# Mutating an antibody Fv against a nucleotidyltransferase domain protein

The target, a nucleotidyltransferase domain protein from the Terrabacteria group: MNPSLDLAALRAMLEDFFAGLPVQVYLFGSAARGALRRGSDLDVGVLPQAPLPVGLLSQLRERLEESNLLFRVDLVDLSQAPPELVQRVQTEGVRWIG

The starting design: VH: QVQLQESGPGLVKPSETLSLTCTVSGFSVSDYSWHWVRQAPGKGLEWLGVILDDEETTYNTPFTSRLTISVDTSKNQFSLKLSSVTAADTAVYYCAREVLGVLDHWGQGTLVTVSS VL: EIVLTQSPDFQSVTPKEKVTITCRASQSVFFIVHWYQQKPDQSPKLLIKHADSLNSGIPSRFSGSGSGTDFTLTINSLEAEDAATYYCQQGYDSPFTFGQGTKLEIK

The predicted pose of the binder on its target:
């Protein structure tokens, strides 16, 4: 329907999920370069500022898979990503949390 | 690094077609959505339209009958054609790249004057 | 279409002062508002994405806030090079629209 409404819902869910945790969260990805539409892949990068509870990101993946968003969300742990990807995310992405 | 450069005639006669090209370097034109925005002298910014990475277009309502945006992947360019121009179409024309609804890189702009 | 109304249209400001520019949308655009700076004879330059995300390379004296219909751009300690016209833009719905602009001058 309106991808901007689903984008707003995603941001709210992420803000709730990471409340009080020491993370930066970025929206990025190649699908975001085109129009957001049903079935589009949208990348979310998580950059921990301190160690996170074990299994936390797996829980987030499950919550995202159960959502009714127009687009699919690919969750990326930026602490384990190549430096070139982290730099690109920080320059082209949008930091939503942290 | 992304660079966008507008090119085309700076002078166009009334009733003719304004034609501009934006040359993209640093990235493939097929990987992004691309916009045209214009600014009449001393005025604000006016959004003209967009071409998506799948070549679907959307035009601002006043321009739907006169505006065509297209892409040439072999030259890594996208283009604007605005037919039946009048003096009201005199403006600086900008091309811009979109990321996540944001126009994050702009060309330097090219002035097009519509005059006899 | 969604109309964005900026306030003020023009402001003359003293260096090191705090400057606030507002943008009001005719209907909710959630957080899908961006801010641009345009200096004379230059193209617009992106400052703020999605209401409050500072673009890479932009000085930290710039910040954005707001959601729904009311948005604010803040310059916390104005510098001489900040003299420019500032535009808000909504990317929520087609057609994309810009505010009418706010021109800042240095006293």
């Amino acid at each position: 329907m309106n991808p901007s409404l689903d984008l707003a819902a995603l941001r709210a869910m992420l803000e709730d999920f990471f409340a009080g945790l020491p993370v930066q969260v970025y929206l990025f990805g190649s699908a975001a370069r085109g129009a957001l539409r049903r079935g589009s892949d949208l990348d979310v990068g998580v950059l921990p500022q301190a160690p996170l509870p074990v299994g936390l990101l797996s829980q987030l993946r499950e919550r995202l898979e159960e959502s009714n968003l127009l687009f699919r969300v690919d969750l990326v742990d930026l602490s384990q990503a190549p430096p070139e990807l982290v730099q690109r995310v920080q320059t082209e992405g949008v930091r939503w949390i942290g | 690094q992304v660079q966008l450069q507008e090119s085309g005639p700076g002078l166009v006669k009334p009733s003719e077609t304004l034609s501009l090209t934006c040359t993209v370097s640093g990235f493939s034109v097929s990987d992004y959505s691309w916009h045209w925005v214009r600014q009449a002298p001393g005025k604000g910014l006016e959004w003209l339209g967009v071409i998506l990475d799948d070549e679907e277009t959307t035009y601002n309502t006043p321009f739907t009958s006169r505006l065509t945006i297209s892409v040439d992947t072999s030259k890594n360019q996208f283009s604007l054609k605005l037919s039946s121009v009048t003096a009201a179409d005199t403006a600086v024309y900008y091309c811009a790249r979109e990321v996540l609804g944001v126009l994050d890189h702009w060309g330097q702009g090219t002035l097009v004057t519509v005059s006899s | 279409e969604i109309v964005l109304t900026q306030s003020p249209d023009f402001q003359s400001v003293t260096p090191k002062e705090k400057v606030t520019i507002t943008c009001r949308a005719s209907q909710s655009v959630f957080f899908i508002v961006h801010w641009y700076q345009q200096k004379p004879d230059q193209s617009p330059k992106l400052l703020i994405k999605h209401a409050d995300s500072l673009n890479s390379g932009i000085p930290s004296r710039f910040s954005g806030s707001g959601s729904g219909t009311d948005f604010t751009l803040t310059i916390n300690s104005l510098e001489a090079e900040d003299a420019a016209t500032y535009y808000c833009q909504q990317g929520y719905d087609s057609p994309f629209t810009f505010g009418q602009g706010t021109k800042l001058e240095i006293k």

In the starting complex, VL meets the target's N-terminal helix (S4 to R11) and its C-terminal strand (V94 to W96), while VH faces L27 and the stretch from A32 to R37. Binder residues are marked VH or VL, and unmarked residues belong to the target. Numbering is sequential along each chain.

All structures and binding changes here are computed predictions, not experimental observations. Each candidate is made from the best design so far and compared with it, and a mutation is carried forward only if it comes out ahead.

## The target's C-terminal end and the neighbouring helix

Problem: VH F27, in CDR-H1, only grazes E92. What does VH F27R do?

Solution: The candidate is about level by the score. The arginine forms a salt bridge with E92, but the cost of ordering and desolvating a flexible side chain may cancel the gain.

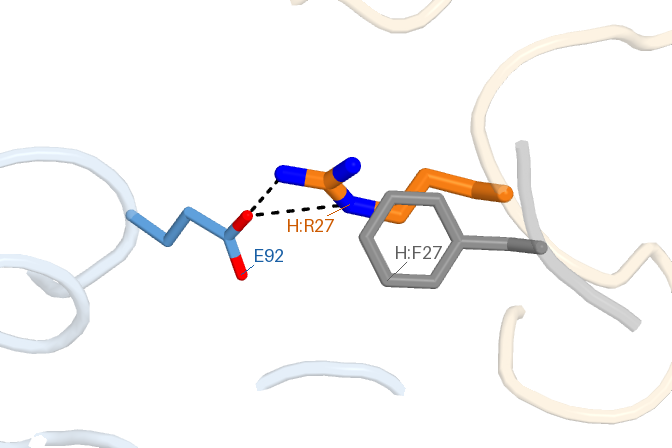
VH F27R beside E92, with the old side chain gray, the new one orange and target residues blue. These views use one predicted model apiece and draw its polar contacts as dashes; the text follows the consensus of the predictions, so the two can differ.

Problem: VL H50, in CDR-L2, rests against V94 and hydrogen-bonds to W96, while its backbone bonds to R11. How does VL H50W fare?

Solution: It comes out far behind in the prediction. No reliable pose emerges, so any reason is a guess, but the larger ring may not fit where histidine does.

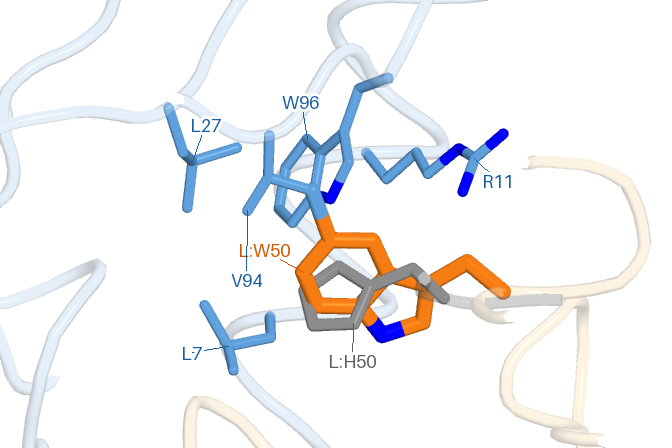
VL H50W among L7, R11, L27, V94 and W96.

Problem: VL S53, in the same loop, hydrogen-bonds to the backbone of R95. What follows from VL S53Y?

Solution: This candidate is far inferior by the score, and its placement on the target is uncertain. Tyrosine probably holds its hydroxyl too far out to replace serine's bond.

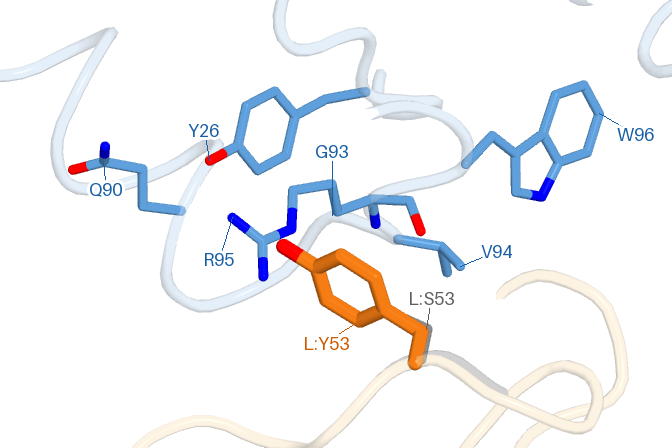
VL S53Y laid onto the earlier design's pose, near Q90, V94, R95 and W96.

Problem: VL S53R replaces that same serine, bonded to the R95 backbone, with a flexible cation. What is the result?

Solution: It too falls far behind in the prediction, with no dependable pose. Both results suggest that this close approach to the strand suits a short polar side chain.

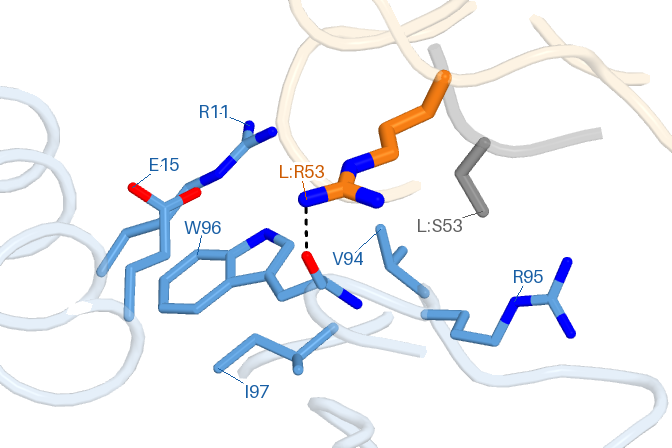
VL S53R with R11, E15 and V94 to I97.

Problem: The framework residue VL K49 lies along V94 and hydrogen-bonds to the backbone of G93. How does VL K49R compare?

Solution: By the score it is far inferior, and the complex cannot be modelled with confidence. The charge is retained, so lysine's shape or bonding geometry probably matters.

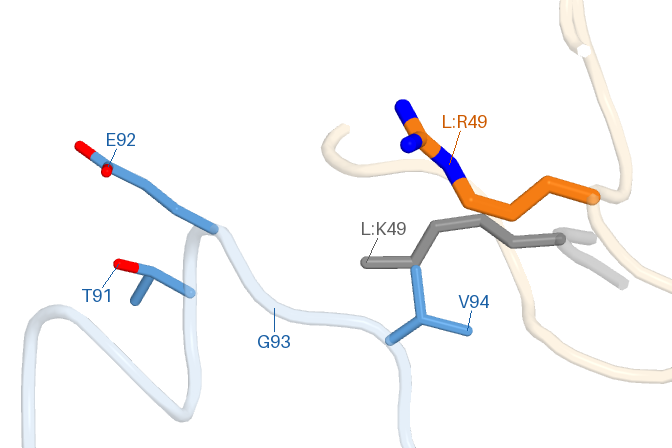
VL K49R beside T91, E92, G93 and V94.

Problem: VL H50K puts lysine in place of the histidine that contacts R11, V94 and W96. Where does it rank?

Solution: The prediction puts it far behind and leaves its contacts uncertain. Like tryptophan, lysine may be unable to mimic a compact ring that both packs and hydrogen-bonds.

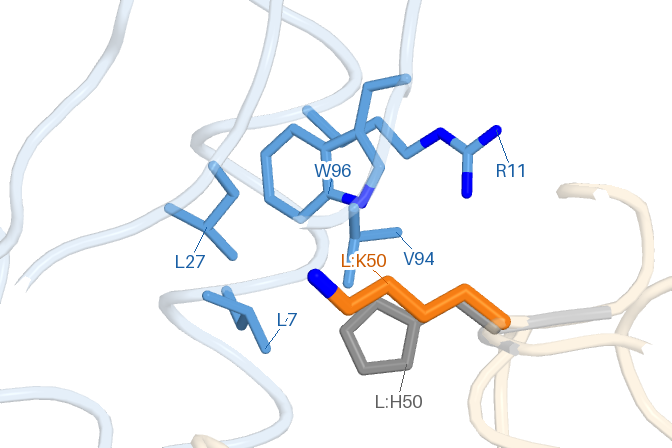
VL H50K laid onto the earlier design's pose, among L7, R11, L27, V94 and W96.

Problem: What happens when VL K49W swaps the lysine touching G93 and V94 for an aromatic residue?

Solution: The candidate is far inferior by the score and has no trustworthy pose. As with arginine, a broader side chain may disrupt lysine's approach to the G93 backbone.

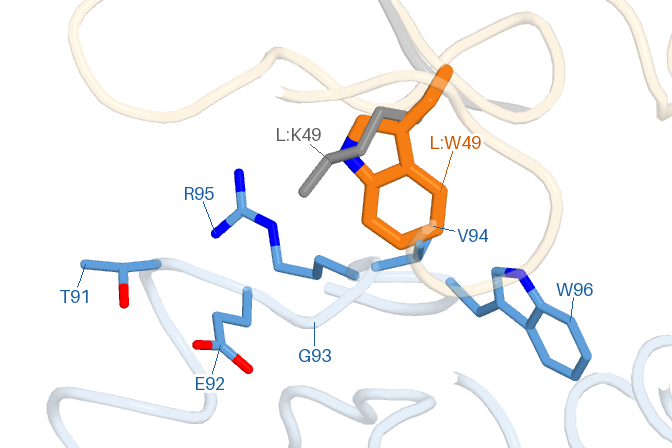
VL K49W laid onto the earlier design's pose, beside T91 to W96.

Problem: VL F30, in CDR-L1, covers L5 and A8 on the helix. What is the effect of VL F30R?

Solution: It comes out far behind in the prediction, without a settled binding mode. A long, positively charged side chain plausibly suits this nonpolar patch poorly.

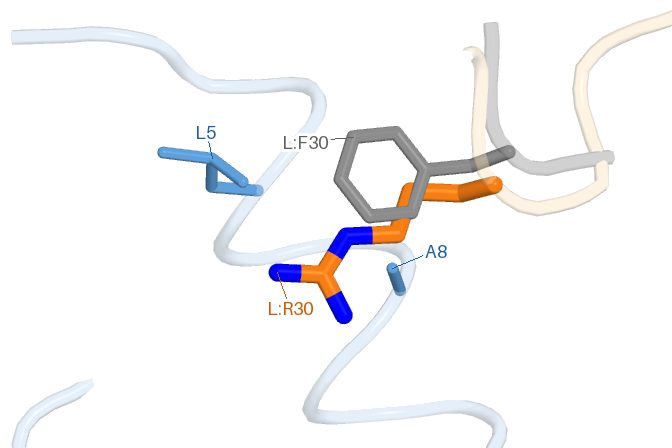
VL F30R next to L5 and A8.

## The CDR3 loops and the target's N terminus

Problem: VH G101, in CDR-H3, has no consistent contact with the target. How does VH G101L fare?

Solution: It comes out ahead in the prediction and replaces the starting design as the best design so far. The leucine reaches S4, while VH D53 gains contact with G34 and VH D54 with R37. The added side chain probably fills space that glycine leaves empty.

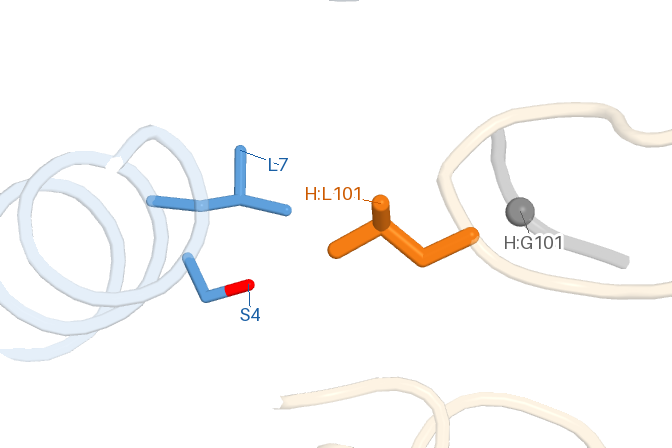
VH G101L near S4 and L7.

Problem: VL Y92, in CDR-L3, now leans on S4 and L5, and its backbone hydrogen-bonds to S4. What does VL Y92D do?

Solution: The candidate is superior by the score, and the mutation is kept. Aspartate retains the backbone bond and adds a side-chain hydrogen bond to S4. Nearby packing rearranges, with VL F30 picking up S4 as VH L101 trades it for L36. Acidic residues often suit the start of a helix, which may contribute here.

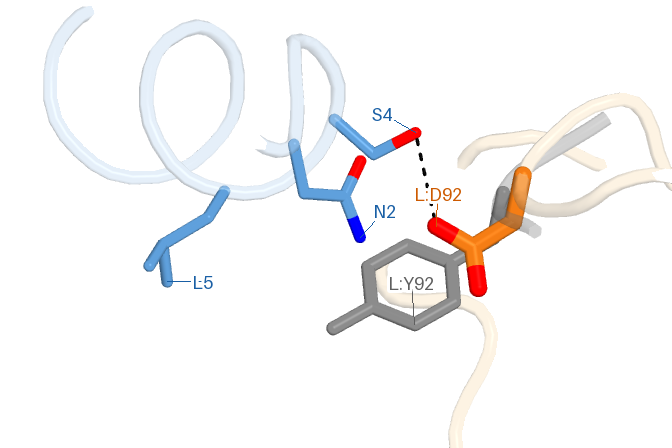
VL Y92D with N2, S4 and L5.

## The CDR2 loops and CDR-L1

Problem: VL S53 still bonds to the R95 backbone. How does VL S53Y behave with VH G101L + VL Y92D in place?

Solution: Again it lands far behind in the prediction. The tyrosine lies against V94 and R95 and bonds to the backbone of Q90 instead, while VL H50 loses its backbone bond to R11. The extra packing apparently cannot repay the lost bonds.

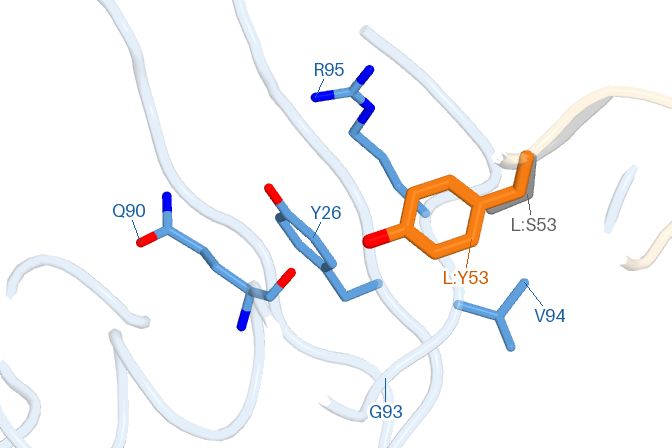
VL S53Y among Y26, Q90, G93, V94 and R95.

Problem: VH D53, in CDR-H2, touches G34, hydrogen-bonds to the A35 backbone and forms a salt bridge with R37. What comes of removing its charge with VH D53N?

Solution: The prediction is about unchanged, so aspartate stays. Asparagine only brushes A35 and R38, and VH D54 switches its salt bridge from R37 to R38. This neighbouring acid may help the loop compensate.

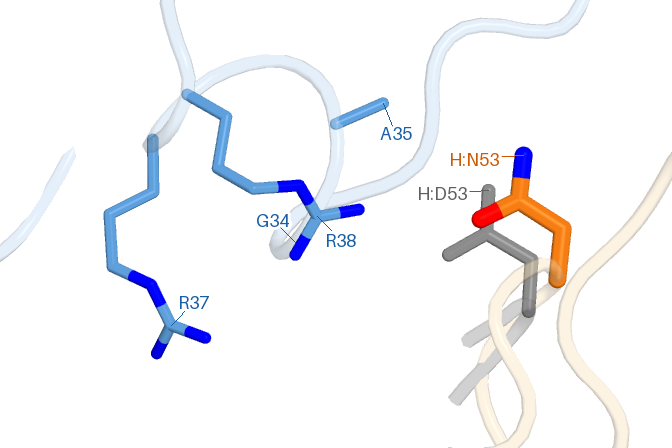
VH D53N beside G34, A35, R37 and R38.

Problem: VL I32 makes only glancing contact with S4 and L7. Where does VL I32L rank?

Solution: It roughly ties by the score and is not kept. Leucine sits more firmly against S4, but exchanging one similar hydrophobic shape for another seems to matter little.

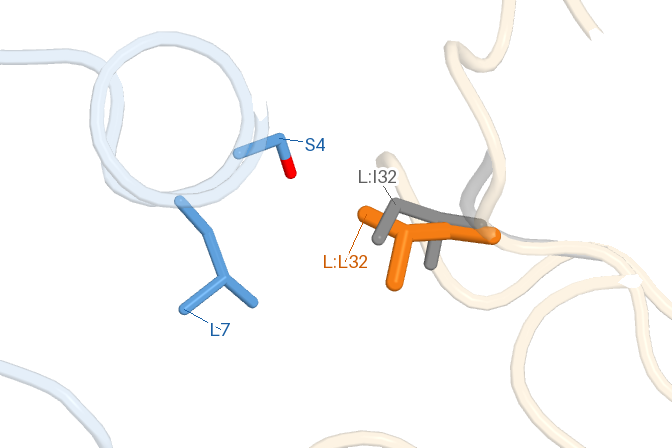
VL I32L near S4 and L7.

## Around target R33

Problem: VL S94, in CDR-L3, has no lasting partner on the target. What is the effect of VL S94D?

Solution: This candidate comes out ahead in the prediction and becomes the best design so far. The aspartate forms a salt bridge with R33. VH L52 moves from A35 onto R33, and VH D53 gains contact with A32 while losing its bridge to R37. The new charge pair is the likely benefit, perhaps helped by this rearrangement.

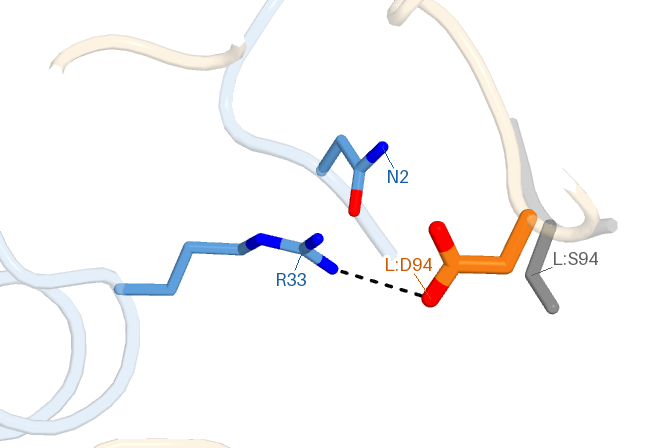
VL S94D with N2 and R33.

Problem: VH E98, in CDR-H3, also forms a salt bridge with R33. How does VH E98L compare?

Solution: It is inferior by the score. Leucine hardly reaches R33, and the pose shifts, returning VH L52 to A35 and VH D53 to R37. The glutamate probably helps hold R33 in place between the two chains.

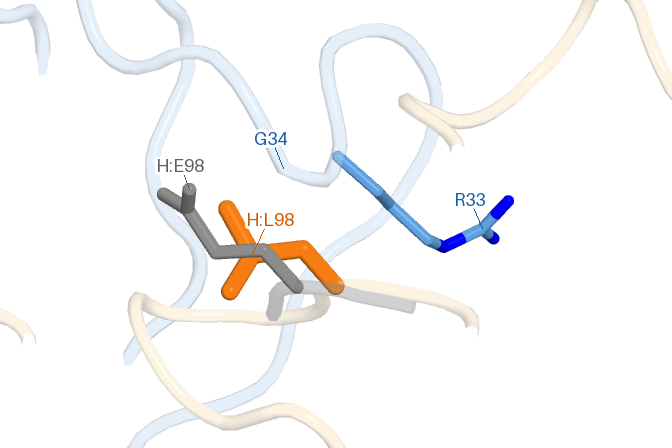
VH E98L beside R33 and G34.

## The helix face and the arginine-rich stretch

Problem: VL F30 now contacts S4, L5 and A8. What follows from VL F30T?

Solution: The two designs are about even in the prediction, and phenylalanine stays. Threonine keeps only the contact with A8. The ring therefore seems dispensable, which suggests that the earlier arginine suffers from its charge or length.

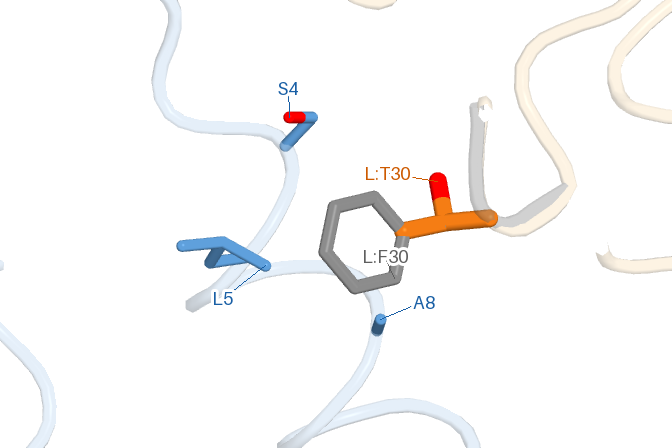
VL F30T next to S4, L5 and A8.

Problem: VL F31 nestles among L7, A8, R11 and W96. What does VL F31D do?

Solution: The candidate is far inferior by the score. Aspartate forms a salt bridge with R11, but the ring's packing is gone, and VL H50 no longer rests against W96. A charge pair appears to be a poor substitute for filling this largely hydrophobic site.

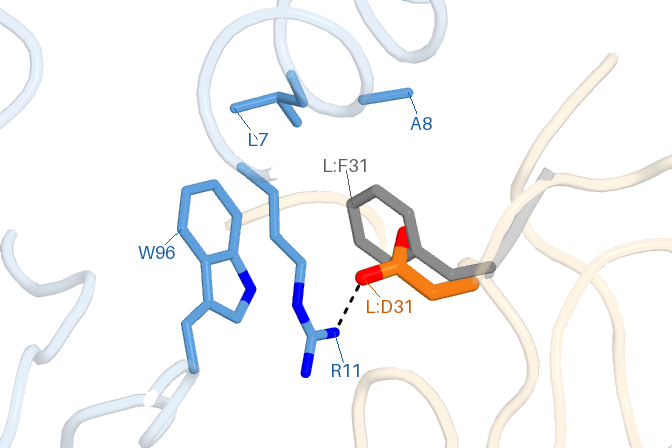
VL F31D among L7, A8, R11 and W96.

Problem: VH D53 now touches A32 and G34, hydrogen-bonds to the backbones of G34 and A35, and pairs with R38. What happens when VH D53R reverses its charge?

Solution: It comes out far behind in the prediction. The arginine bonds to S30 instead. VH E56 gains a salt bridge with R38, but VH E98 loses its bridge to R33 and VH L52 leaves that residue too. Since asparagine is tolerated in an earlier design, the likely trouble is added bulk and positive charge among the target's arginines.

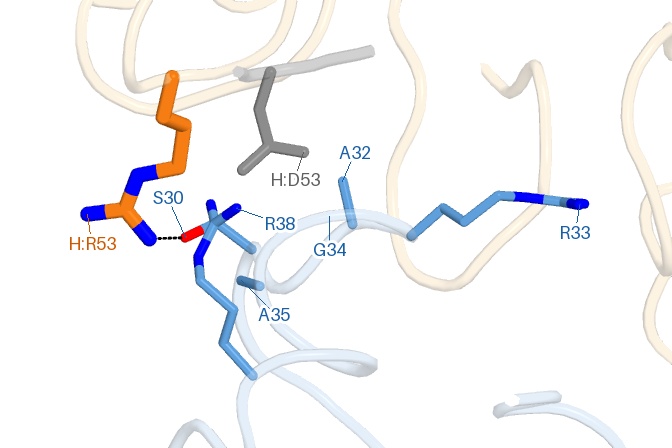
VH D53R with S30, A32 to A35, and R38.

## The whole interface

The best design overall carries VH G101L + VL Y92D + VL S94D. It comes out far ahead of the start in the prediction, and its interface is modelled with confidence.

Its sequence: VH: QVQLQESGPGLVKPSETLSLTCTVSGFSVSDYSWHWVRQAPGKGLEWLGVILDDEETTYNTPFTSRLTISVDTSKNQFSLKLSSVTAADTAVYYCAREVLLVLDHWGQGTLVTVSS VL: EIVLTQSPDFQSVTPKEKVTITCRASQSVFFIVHWYQQKPDQSPKLLIKHADSLNSGIPSRFSGSGSGTDFTLTINSLEAEDAATYYCQQGDDDPFTFGQGTKLEIK

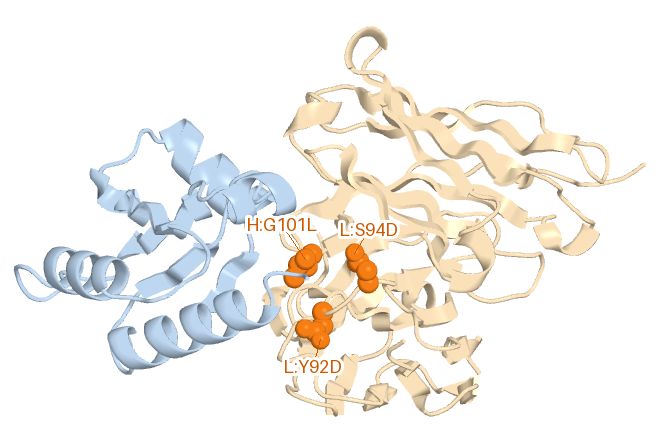
The whole final complex, with the target pale blue, the binder pale orange and the side chains that differ from the start as orange spheres.

Along the target's C-terminal strand, the predictions favor a precise fit: lysine at VL 49, histidine at VL 50 and a small serine at VL 53, each making a hydrogen bond. Between that strand and the helix, they favor phenylalanine over an acid at VL 31. VL 30 and VL 32 are more forgiving, accepting threonine and leucine respectively.

Near the N terminus, they favor a hydrogen-bonding aspartate at VL 92 and a space-filling leucine at VH 101, which ends up against N2, P3 and R33. The arginine-rich stretch is best matched by acids, especially VL D94 and VH E98 around R33, with a small acidic or neutral polar residue at VH 53.

For predicted binding, avoid bulkier side chains against the strand, arginine at VL 30 or VH 53, and trading hydrophobic packing at VL 31 for a salt bridge.